Researcher: How does an antibody grip a helical surface where greasy side chains lie among charged and amide groups, which are costly to bury without partners? That is the problem at this site on a STAS/SEC14 domain-containing protein from Cytophagales.

The target sequence is: MPHTLINSFGKPYLITEWDEANQWLYNRWMGLLSTENVIQGAVEGLNLMQQTGATAILNDNREVTGSWNQANEYLAQEWMPRAVALGLRRFAHVLAPGIFAQMSAEQLHVHVGSQFEMQLFNDLDTARQWLQAARLATSA

The starting antibody Fv is: VH: QVQLVQSGAEVKKPGASVKVSCKAFGYKFTAQFIHWVRQAPGQGLEWVGWIFPKNGDTRYAQKFQGRVTMTRDTSISTAYMELSRLRSDDTAVYYCARGSGELRDGFDSWGQGTMVTVSS VL: DIQMTQSPSSVSASVGDRVTIACQASQYIYNFLNWYQQRPGKAPQLLIYKASTLESGVPSRFSGSGSGTDFTLTINSLQPEDFATYYCQQDFSTVPTFGGGTKLEIK

This is the structural model for those sequences.
Amino acid sequence: MPHTLINSFGKPYLITEWDEANQWLYNRWMGLLSTENVIQGAVEGLNLMQQTGATAILNDNREVTGSWNQANEYLAQEWMPRAVALGLRRFAHVLAPGIFAQMSAEQLHVHVGSQFEMQLFNDLDTARQWLQAARLATSA
Amino acid sequence: QVQLVQSGAEVKKPGASVKVSCKAFGYKFTAQFIHWVRQAPGQGLEWVGWIFPKNGDTRYAQKFQGRVTMTRDTSISTAYMELSRLRSDDTAVYYCARGSGELRDGFDSWGQGTMVTVSS
Amino acid sequence: DIQMTQSPSSVSASVGDRVTIACQASQYIYNFLNWYQQRPGKAPQLLIYKASTLESGVPSRFSGSGSGTDFTLTINSLQPEDFATYYCQQDFSTVPTFGGGTKLEIK
């Protein structure tokens, strides 16, 4: 069920899975991410969205180090239109501890604009609560 | 077994419109993108656009923007491509194709093609 | 749009030969490259996706390689049924684009 992506050094950099109970994709990113890592992981996320019908993503960057801002052009130009087409409504981003990873997330947030709801969080539980509250409001 | 079956050949005059159908069999129609690709006689392949049947969302190649409309009817698992204000250089075989994931998996099933001839 | 340049535009080879077809992208596309075979009068068929992964049912004599901007399709031990036109196609962009095609003639 979980999909694991491995970098050229043989280390995992993304574990992504469908959380059926909560109805969101859970992305757990880790380490220093190359532009290729982010692009390949984002595309895997699109494939899982298509398979599951997910409209929400929980994007966990707590184990990420360093900047990934160099991938934001692809995410804005190629990933976002596809994610919106597949039905993405909400994207919860749990911030990495480092300033450069946080700046990368802030730049991604700027690119989102009004295409879908994106929020930045300092901890996983608050992010989960936000997604859960949004689900109850739309499914009632 | 996945199959895409297209409507028959069309002969049109310049300025007319054509609507080509593509009926899907053997998979969940709403779960996969349908792409349209054309091929002029003796020429290469040219992407026209895609539709996502679940919600009807579309994207078109720049050169067709404003002249092409892609739609679907999920009750009969059928996608449509309509091309308006036809010109002689629109003469081509028009294919529908399934993308078995939005990216990285290519177009894994193709319709048989629909010849559209535009002549005076 | 990302331009895909194929070479050669045509090639003649004998049964049993090894044939290599090149495809070059106008920008870096990582491994987001697919190959198709189109026999005369037929729709294209997917051969290879993600630059090097064979589609189910494709004979092992076909292989793909490359990443970034330069890609190759190789046919080992050419068979008579391999007479066709071959296209590369990128899906890195939301606007997929095809190469101009390579016609393989078996002599």
């Amino acid at each position: 069920m979980p999909h694991t992506l491995i970098n050229s050094f043989g280390k995992p950099y993304l574990i992504t899975e469908w959380d059926e109970a909560n109805q969101w994709l859970y992305n757990r990113w880790m380490g220093l991410l190359s532009t290729e890592n982010v692009i390949q992981g984002a595309v895997e996320g699109l494939n899982l969205m298509q398979q599951t019908g997910a409209t929400a993503i929980l994007n966990d960057n707590r184990e990420v180090t360093g900047s990934w801002n160099q991938a934001n052009e692809y995410l804005a130009q190629e990933w976002m239109p596809r994610a919106v087409a597949l039905g993405l409504r909400r994207f919860a981003h749990v911030l990495a501890p480092g300033i450069f990873a946080q700046m990368s997330a802030e730049q991604l947030h700027v690119h989102v604009g009004s295409q879908f709801e994106m929020q930045l969080f300092n901890d996983l539980d608050t992010a989960r609560q936000w997604l859960q509250a949004a689900r109850l409001a739309t499914s009632a | 077994q996945v199959q895409l079956v297209q409507s028959g050949a069309e002969v049109k005059k310049p300025g007319a419109s054509v609507k080509v159908s593509c009926k899907a069999f053997g998979y969940k129609f709403t779960a996969q993108f349908i792409h349209w690709v054309r091929q002029a006689p003796g020429q290469g392949l040219e992407w026209v656009g895609w539709i996502f049947p679940k919600n009807g969302d579309t994207r078109y190649a720049q050169k067709f923007q404003g002249r092409v409309t892609m739609t679907r009817d999920t009750s009969i698992s059928t996608a449509y491509m309509e091309l308006s204000r036809l010109r002689s250089d629109d003469t081509a075989v028009y294919y529908c194709a399934r993308g078995s994931g939005e990216l990285r998996d290519g177009f894994d099933s193709w319709g048989q093609g629909t010849m559209v001839t535009v002549s005076s | 749009d990302i331009q895909m340049t194929q070479s050669p535009s045509s090639v003649s080879a004998s049964v049993g030969d090894r044939v290599t077809i090149a495809c070059q992208a106008s920008q870096y596309i990582y491994n987001f490259l697919n190959w198709y075979q189109q026999r005369p009068g037929k729709a294209p068929q997917l051969l290879i996706y993600k630059a090097s992964t064979l589609e189910s049912g494709v004979p092992s004599r076909f292989s793909g390689s490359g990443s970034g901007t330069d890609f190759t399709l190789t046919i080992n031990s050419l068979q008579p049924e391999d007479f066709a036109t071959y296209y590369c196609q990128q899906d890195f962009s939301t606007v997929p684009t095809f190469g101009g095609g390579t016609k393989l003639e078996i002599k």

Modeller: Every structure and binding change here is computed, not measured. HC and LC mark the antibody's heavy and light chains, and residues without either label belong to the target. Numbering runs sequentially along each chain.

Researcher: In the first step, LC Y30R replaces a CDR-L1 tyrosine that rests against the target's E36 and I39. What happens?

Modeller: Predicted binding is far weaker, so the start remains the working design. The arginine has no reliable modelled position. Pairing it with E36 looks plausible, but it probably cannot replace the broad face that a ring presents to I39.

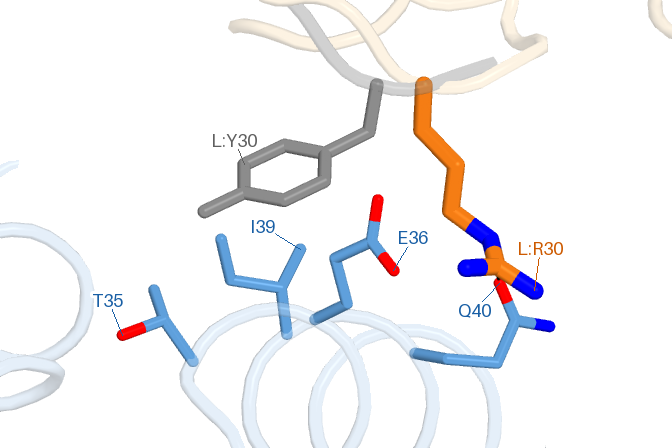
LC Y30R is shown near T35, E36, I39 and Q40, with the old side chain gray, the new one orange and target residues blue. These views use one predicted model apiece and draw its polar contacts as dashes; some don't hold up in repeat predictions, and the text doesn't count them.

Researcher: HC F33, in CDR-H1, touches Q50 and L86. How does HC F33H fare?

Modeller: It weakens predicted binding and is set aside. The new contacts are uncertain, though a smaller, more polar ring may be a poorer partner for L86.

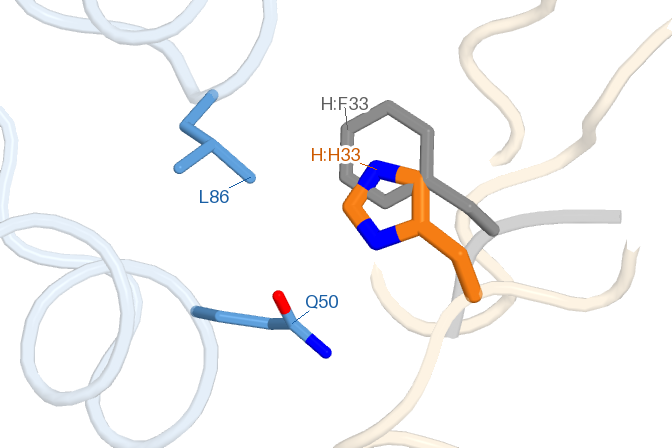
HC F33H is shown beside target residues Q50 and L86.

Researcher: LC F32Y adds a hydroxyl to the CDR-L1 ring lying across I39, Q40 and V43. What does that do?

Modeller: Binding is predicted to be weaker, so phenylalanine stays. Without a dependable structure, I can only suggest that the hydroxyl crowds this patch or sheds water without finding a hydrogen-bond partner.

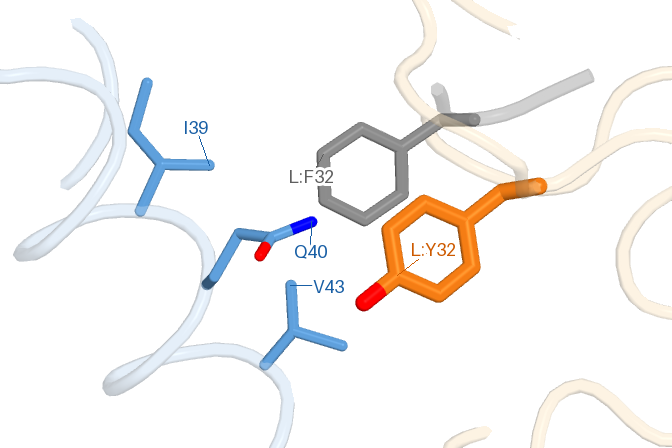
LC F32Y is shown with target residues I39, Q40 and V43.

Researcher: And LC F92W, in CDR-L3, where the phenylalanine meets I39 and Y74?

Modeller: That gives weaker predicted binding and is dropped. Where the tryptophan sits is unclear, but its larger ring system may not fit a space that suits phenylalanine.

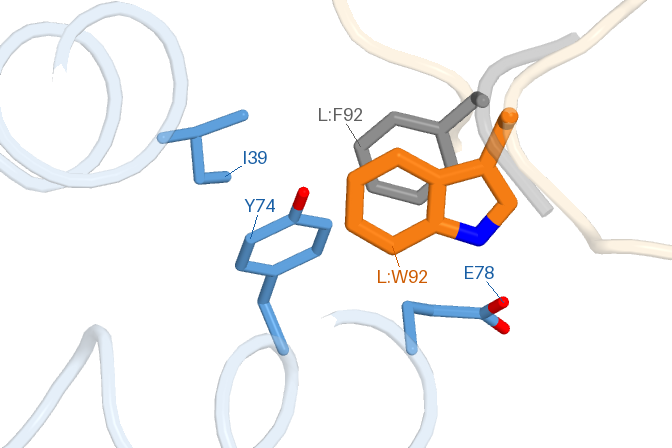
LC F92W is shown among target residues I39, Y74 and E78.

Researcher: Next door, LC S93 makes a backbone hydrogen bond to R82. What about LC S93G?

Modeller: Predicted binding is weaker, and the working design keeps serine. Glycine could in principle make the same bond, but its placement is unresolved. Removing the side chain may leave the loop too flexible to hold that arrangement.

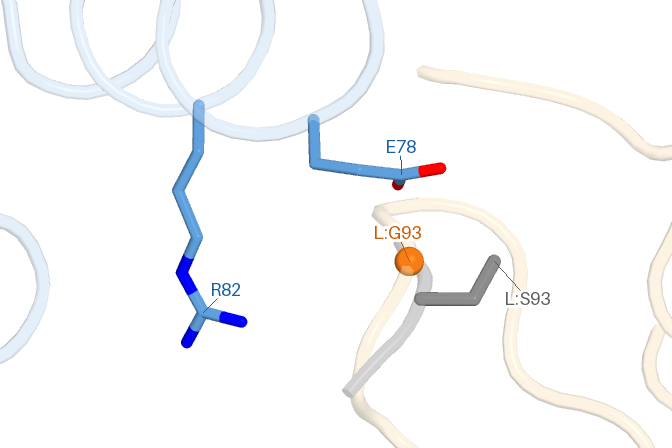
LC S93G is shown near target residues E78 and R82.

Researcher: LC F92G takes away the ring that contacts I39 and Y74. What is the result?

Modeller: The result is weaker predicted binding, so we stay with the start. The geometry is uncertain, but lost nonpolar contact is a likely cause. Taken with the tryptophan, this suggests that phenylalanine is about the size this spot accommodates.

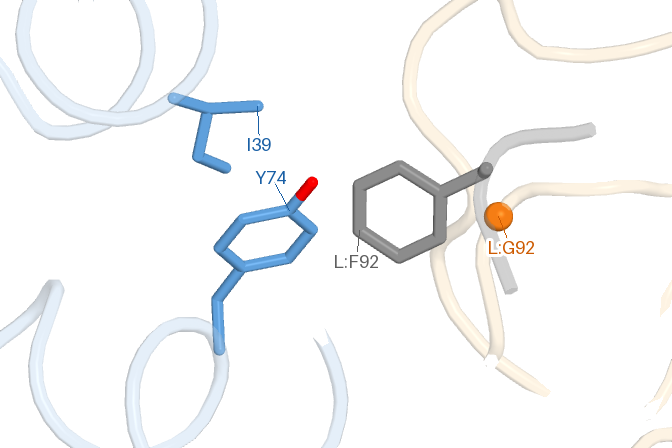
LC F92G is shown beside target residues I39 and Y74.

Researcher: In CDR-H3, HC R104 leans on V43. How does HC R104F compare?

Modeller: Predicted binding is far stronger, and this becomes the working design. The ring keeps V43 and also reaches L46 and R82. Nearby, the backbones of HC S100 and HC G101 take over hydrogen bonding to Q50 from HC A31 and HC Q32, while HC E102 gains a hydrogen bond to Q51. A neutral ring probably suits V43 and L46 better than a charged group, and it avoids putting positive charge near R82. The rearranged bonds may contribute too.

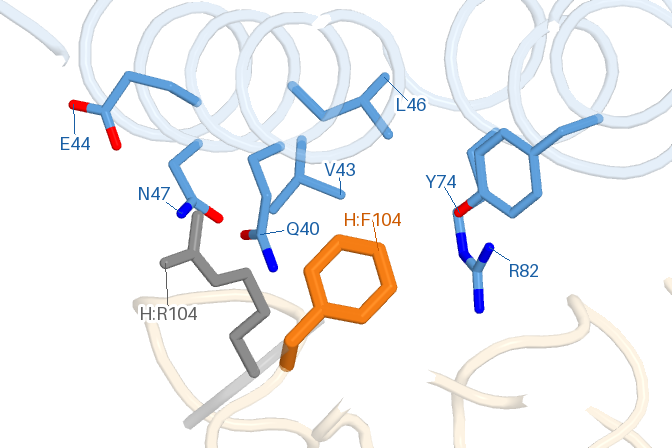
HC R104F is shown with surrounding target residues, including V43, L46 and R82.

Researcher: LC T94, in CDR-L3, hydrogen-bonds to E78 through both backbone and side chain, and touches E78 and R82. What follows from LC T94D?

Modeller: Predicted binding becomes much weaker, so threonine is retained. No trustworthy arrangement emerges. Aspartate lacks the hydroxyl that can donate a hydrogen bond to E78, and repulsion between the acids could add to the cost.

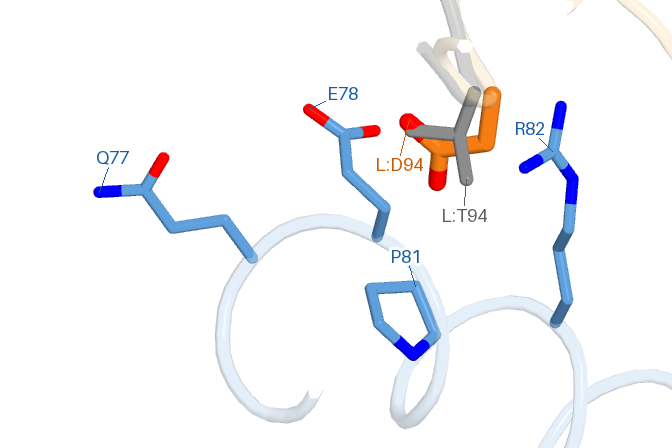
LC T94D is shown near target residues Q77, E78, P81 and R82.

Researcher: HC F52V puts a smaller side chain in CDR-H2, where the ring contacts L86. Which way does it go?

Modeller: Toward stronger predicted binding, so the mutation joins the working design. Valine sits against A85 instead, while HC W50 loses its contact with A85. A compact side chain may let the loop settle more comfortably, but the contacts alone do not explain the gain.

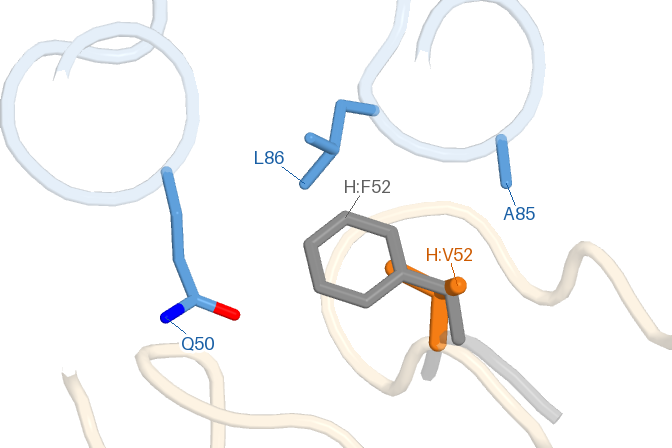
HC F52V is shown with target residues Q50, A85 and L86.

Researcher: LC F32I exchanges the ring over I39, Q40 and V43 for a branched hydrocarbon. How does that step turn out?

Modeller: Binding is predicted to be far weaker, and the mutation is discarded. Isoleucine only grazes V43, and LC F92 loses a backbone hydrogen bond to Y74. HC W50 regains A85 and LC D91 forms a salt bridge with R82, without making up the loss. Since tyrosine also falls short, this patch seems to prefer a flat ring with no polar tip.

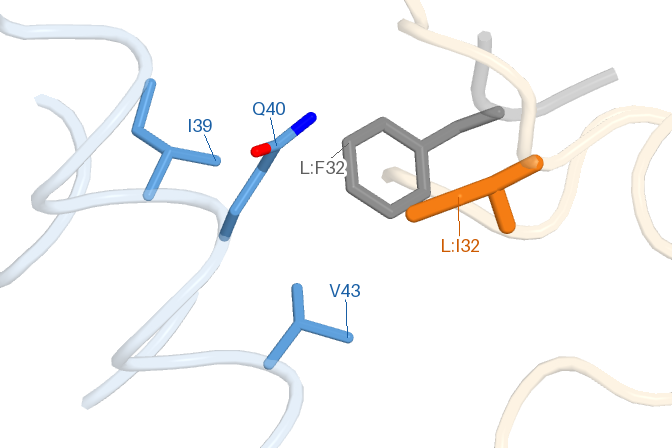
LC F32I is shown beside target residues I39, Q40 and V43.

Researcher: LC S93Q lengthens the residue whose backbone bonds to R82. What is its effect?

Modeller: It strengthens predicted binding and is carried forward. Glutamine preserves that bond and lies against E78, while HC W50 picks up A85 and HC L103 picks up L86. Unlike glycine, it offers extra contact surface, probably without loosening the loop, though the heavy-chain contacts may account for some of the gain.

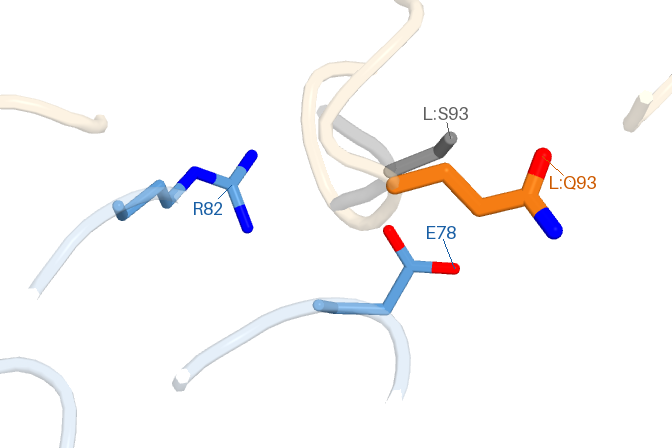
LC S93Q is shown with target residues E78 and R82.

Researcher: HC D57 rests on A85 from CDR-H2. What comes of removing its charge with HC D57N?

Modeller: Predicted binding is essentially unchanged, so aspartate stays. Asparagine still touches A85 and adds hydrogen bonds to the backbones of V84 and A85. However, HC L103 loses L86, and LC F92 loses a backbone hydrogen bond to R82. The gains and losses may cancel.

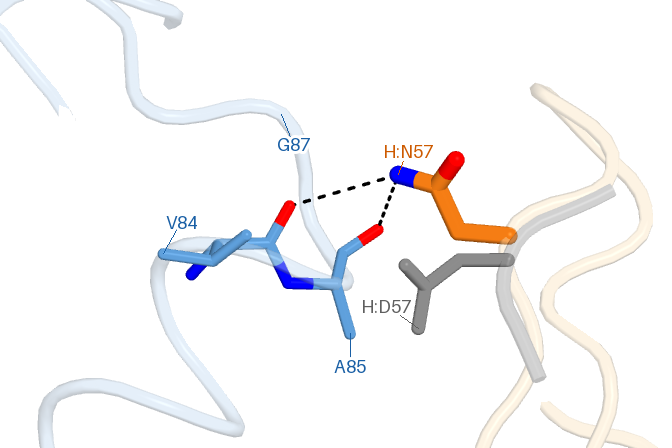
HC D57N is shown near target residues V84, A85 and G87.

Researcher: In the working design, HC F33 lies against A85 and L86. What about HC F33I?

Modeller: Much weaker predicted binding rules that one out. Isoleucine makes only glancing contact with Q50 and L86, and HC L103 comes away from L86. Together with histidine, it suggests that this position needs both the reach and the nonpolar face of phenylalanine.

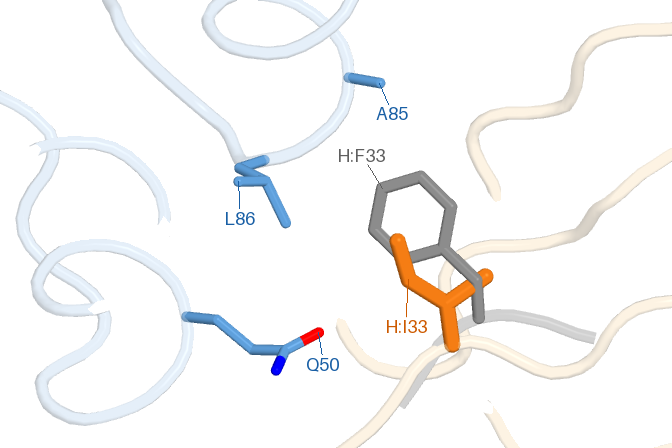
HC F33I is shown among target residues Q50, A85 and L86.

Researcher: LC T94K places a positive charge where threonine's backbone and hydroxyl bond to E78. How does it do?

Modeller: Predicted binding is far weaker, leaving the working design as it is. Lysine keeps only the backbone bond and forms no salt bridge. HC R59 also loses P81, HC L103 loses L86, and HC S100 loses its bond to Q50. With either charge faring badly, the likely requirement is a small, neutral hydrogen-bond donor.

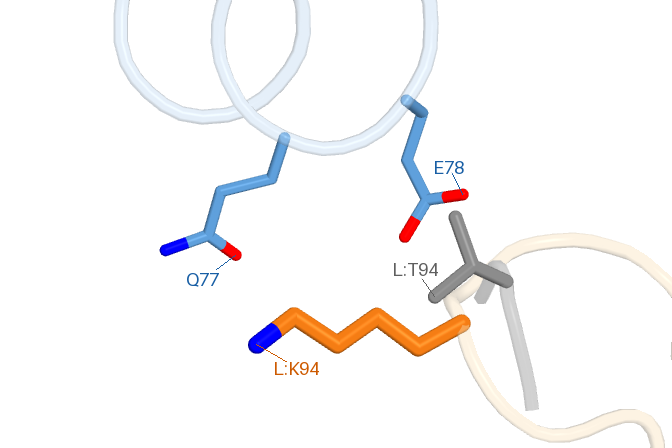
LC T94K is shown near target residues Q77 and E78, with the old binder laid onto the new pose.

Researcher: Which design ranks highest overall?

Modeller: The one combining HC R104F, HC F52V and LC S93Q. Its predicted binding is far stronger than the start's, and its interface is modelled with confidence.

Its sequence is: VH: QVQLVQSGAEVKKPGASVKVSCKAFGYKFTAQFIHWVRQAPGQGLEWVGWIVPKNGDTRYAQKFQGRVTMTRDTSISTAYMELSRLRSDDTAVYYCARGSGELFDGFDSWGQGTMVTVSS VL: DIQMTQSPSSVSASVGDRVTIACQASQYIYNFLNWYQQRPGKAPQLLIYKASTLESGVPSRFSGSGSGTDFTLTINSLQPEDFATYYCQQDFQTVPTFGGGTKLEIK

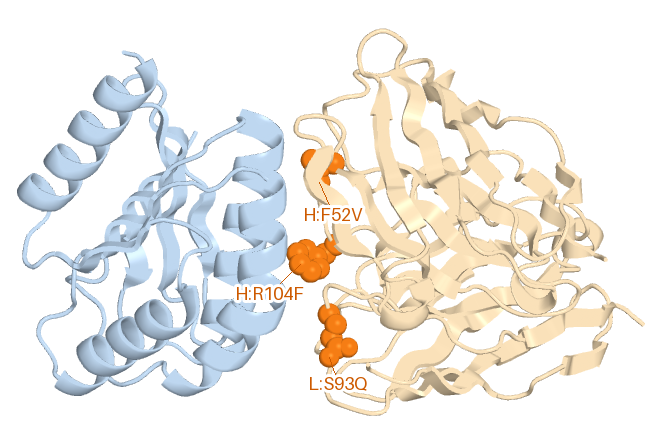
The whole final complex is shown with the target pale blue, the binder pale orange and the side chains that differ from the start as orange spheres.

Researcher: So what does this target want from a binder?

Modeller: The predictions favor aromatic rings over its nonpolar patches: HC F104 on V43 and L46, HC F33 on A85 and L86, and LC Y30, LC F32 and LC F92 around I39. HC position 52 is the exception, where compact valine is preferred to phenylalanine.

For the polar groups, they favor threonine at LC 94 bonding to E78, with glutamine at LC 93 alongside it. Backbone hydrogen bonds tie CDR-L3 to R82 and CDR-H3 to Q50, and HC 57 accepts either aspartate or asparagine.

They argue against charged replacements at LC 30 or LC 94, even beside an opposite charge, and against arginine at HC 104 or glycine at LC 92 and LC 93. They also disfavor enlarging LC F92, or swapping HC F33 and LC F32 for isoleucine or a more polar ring.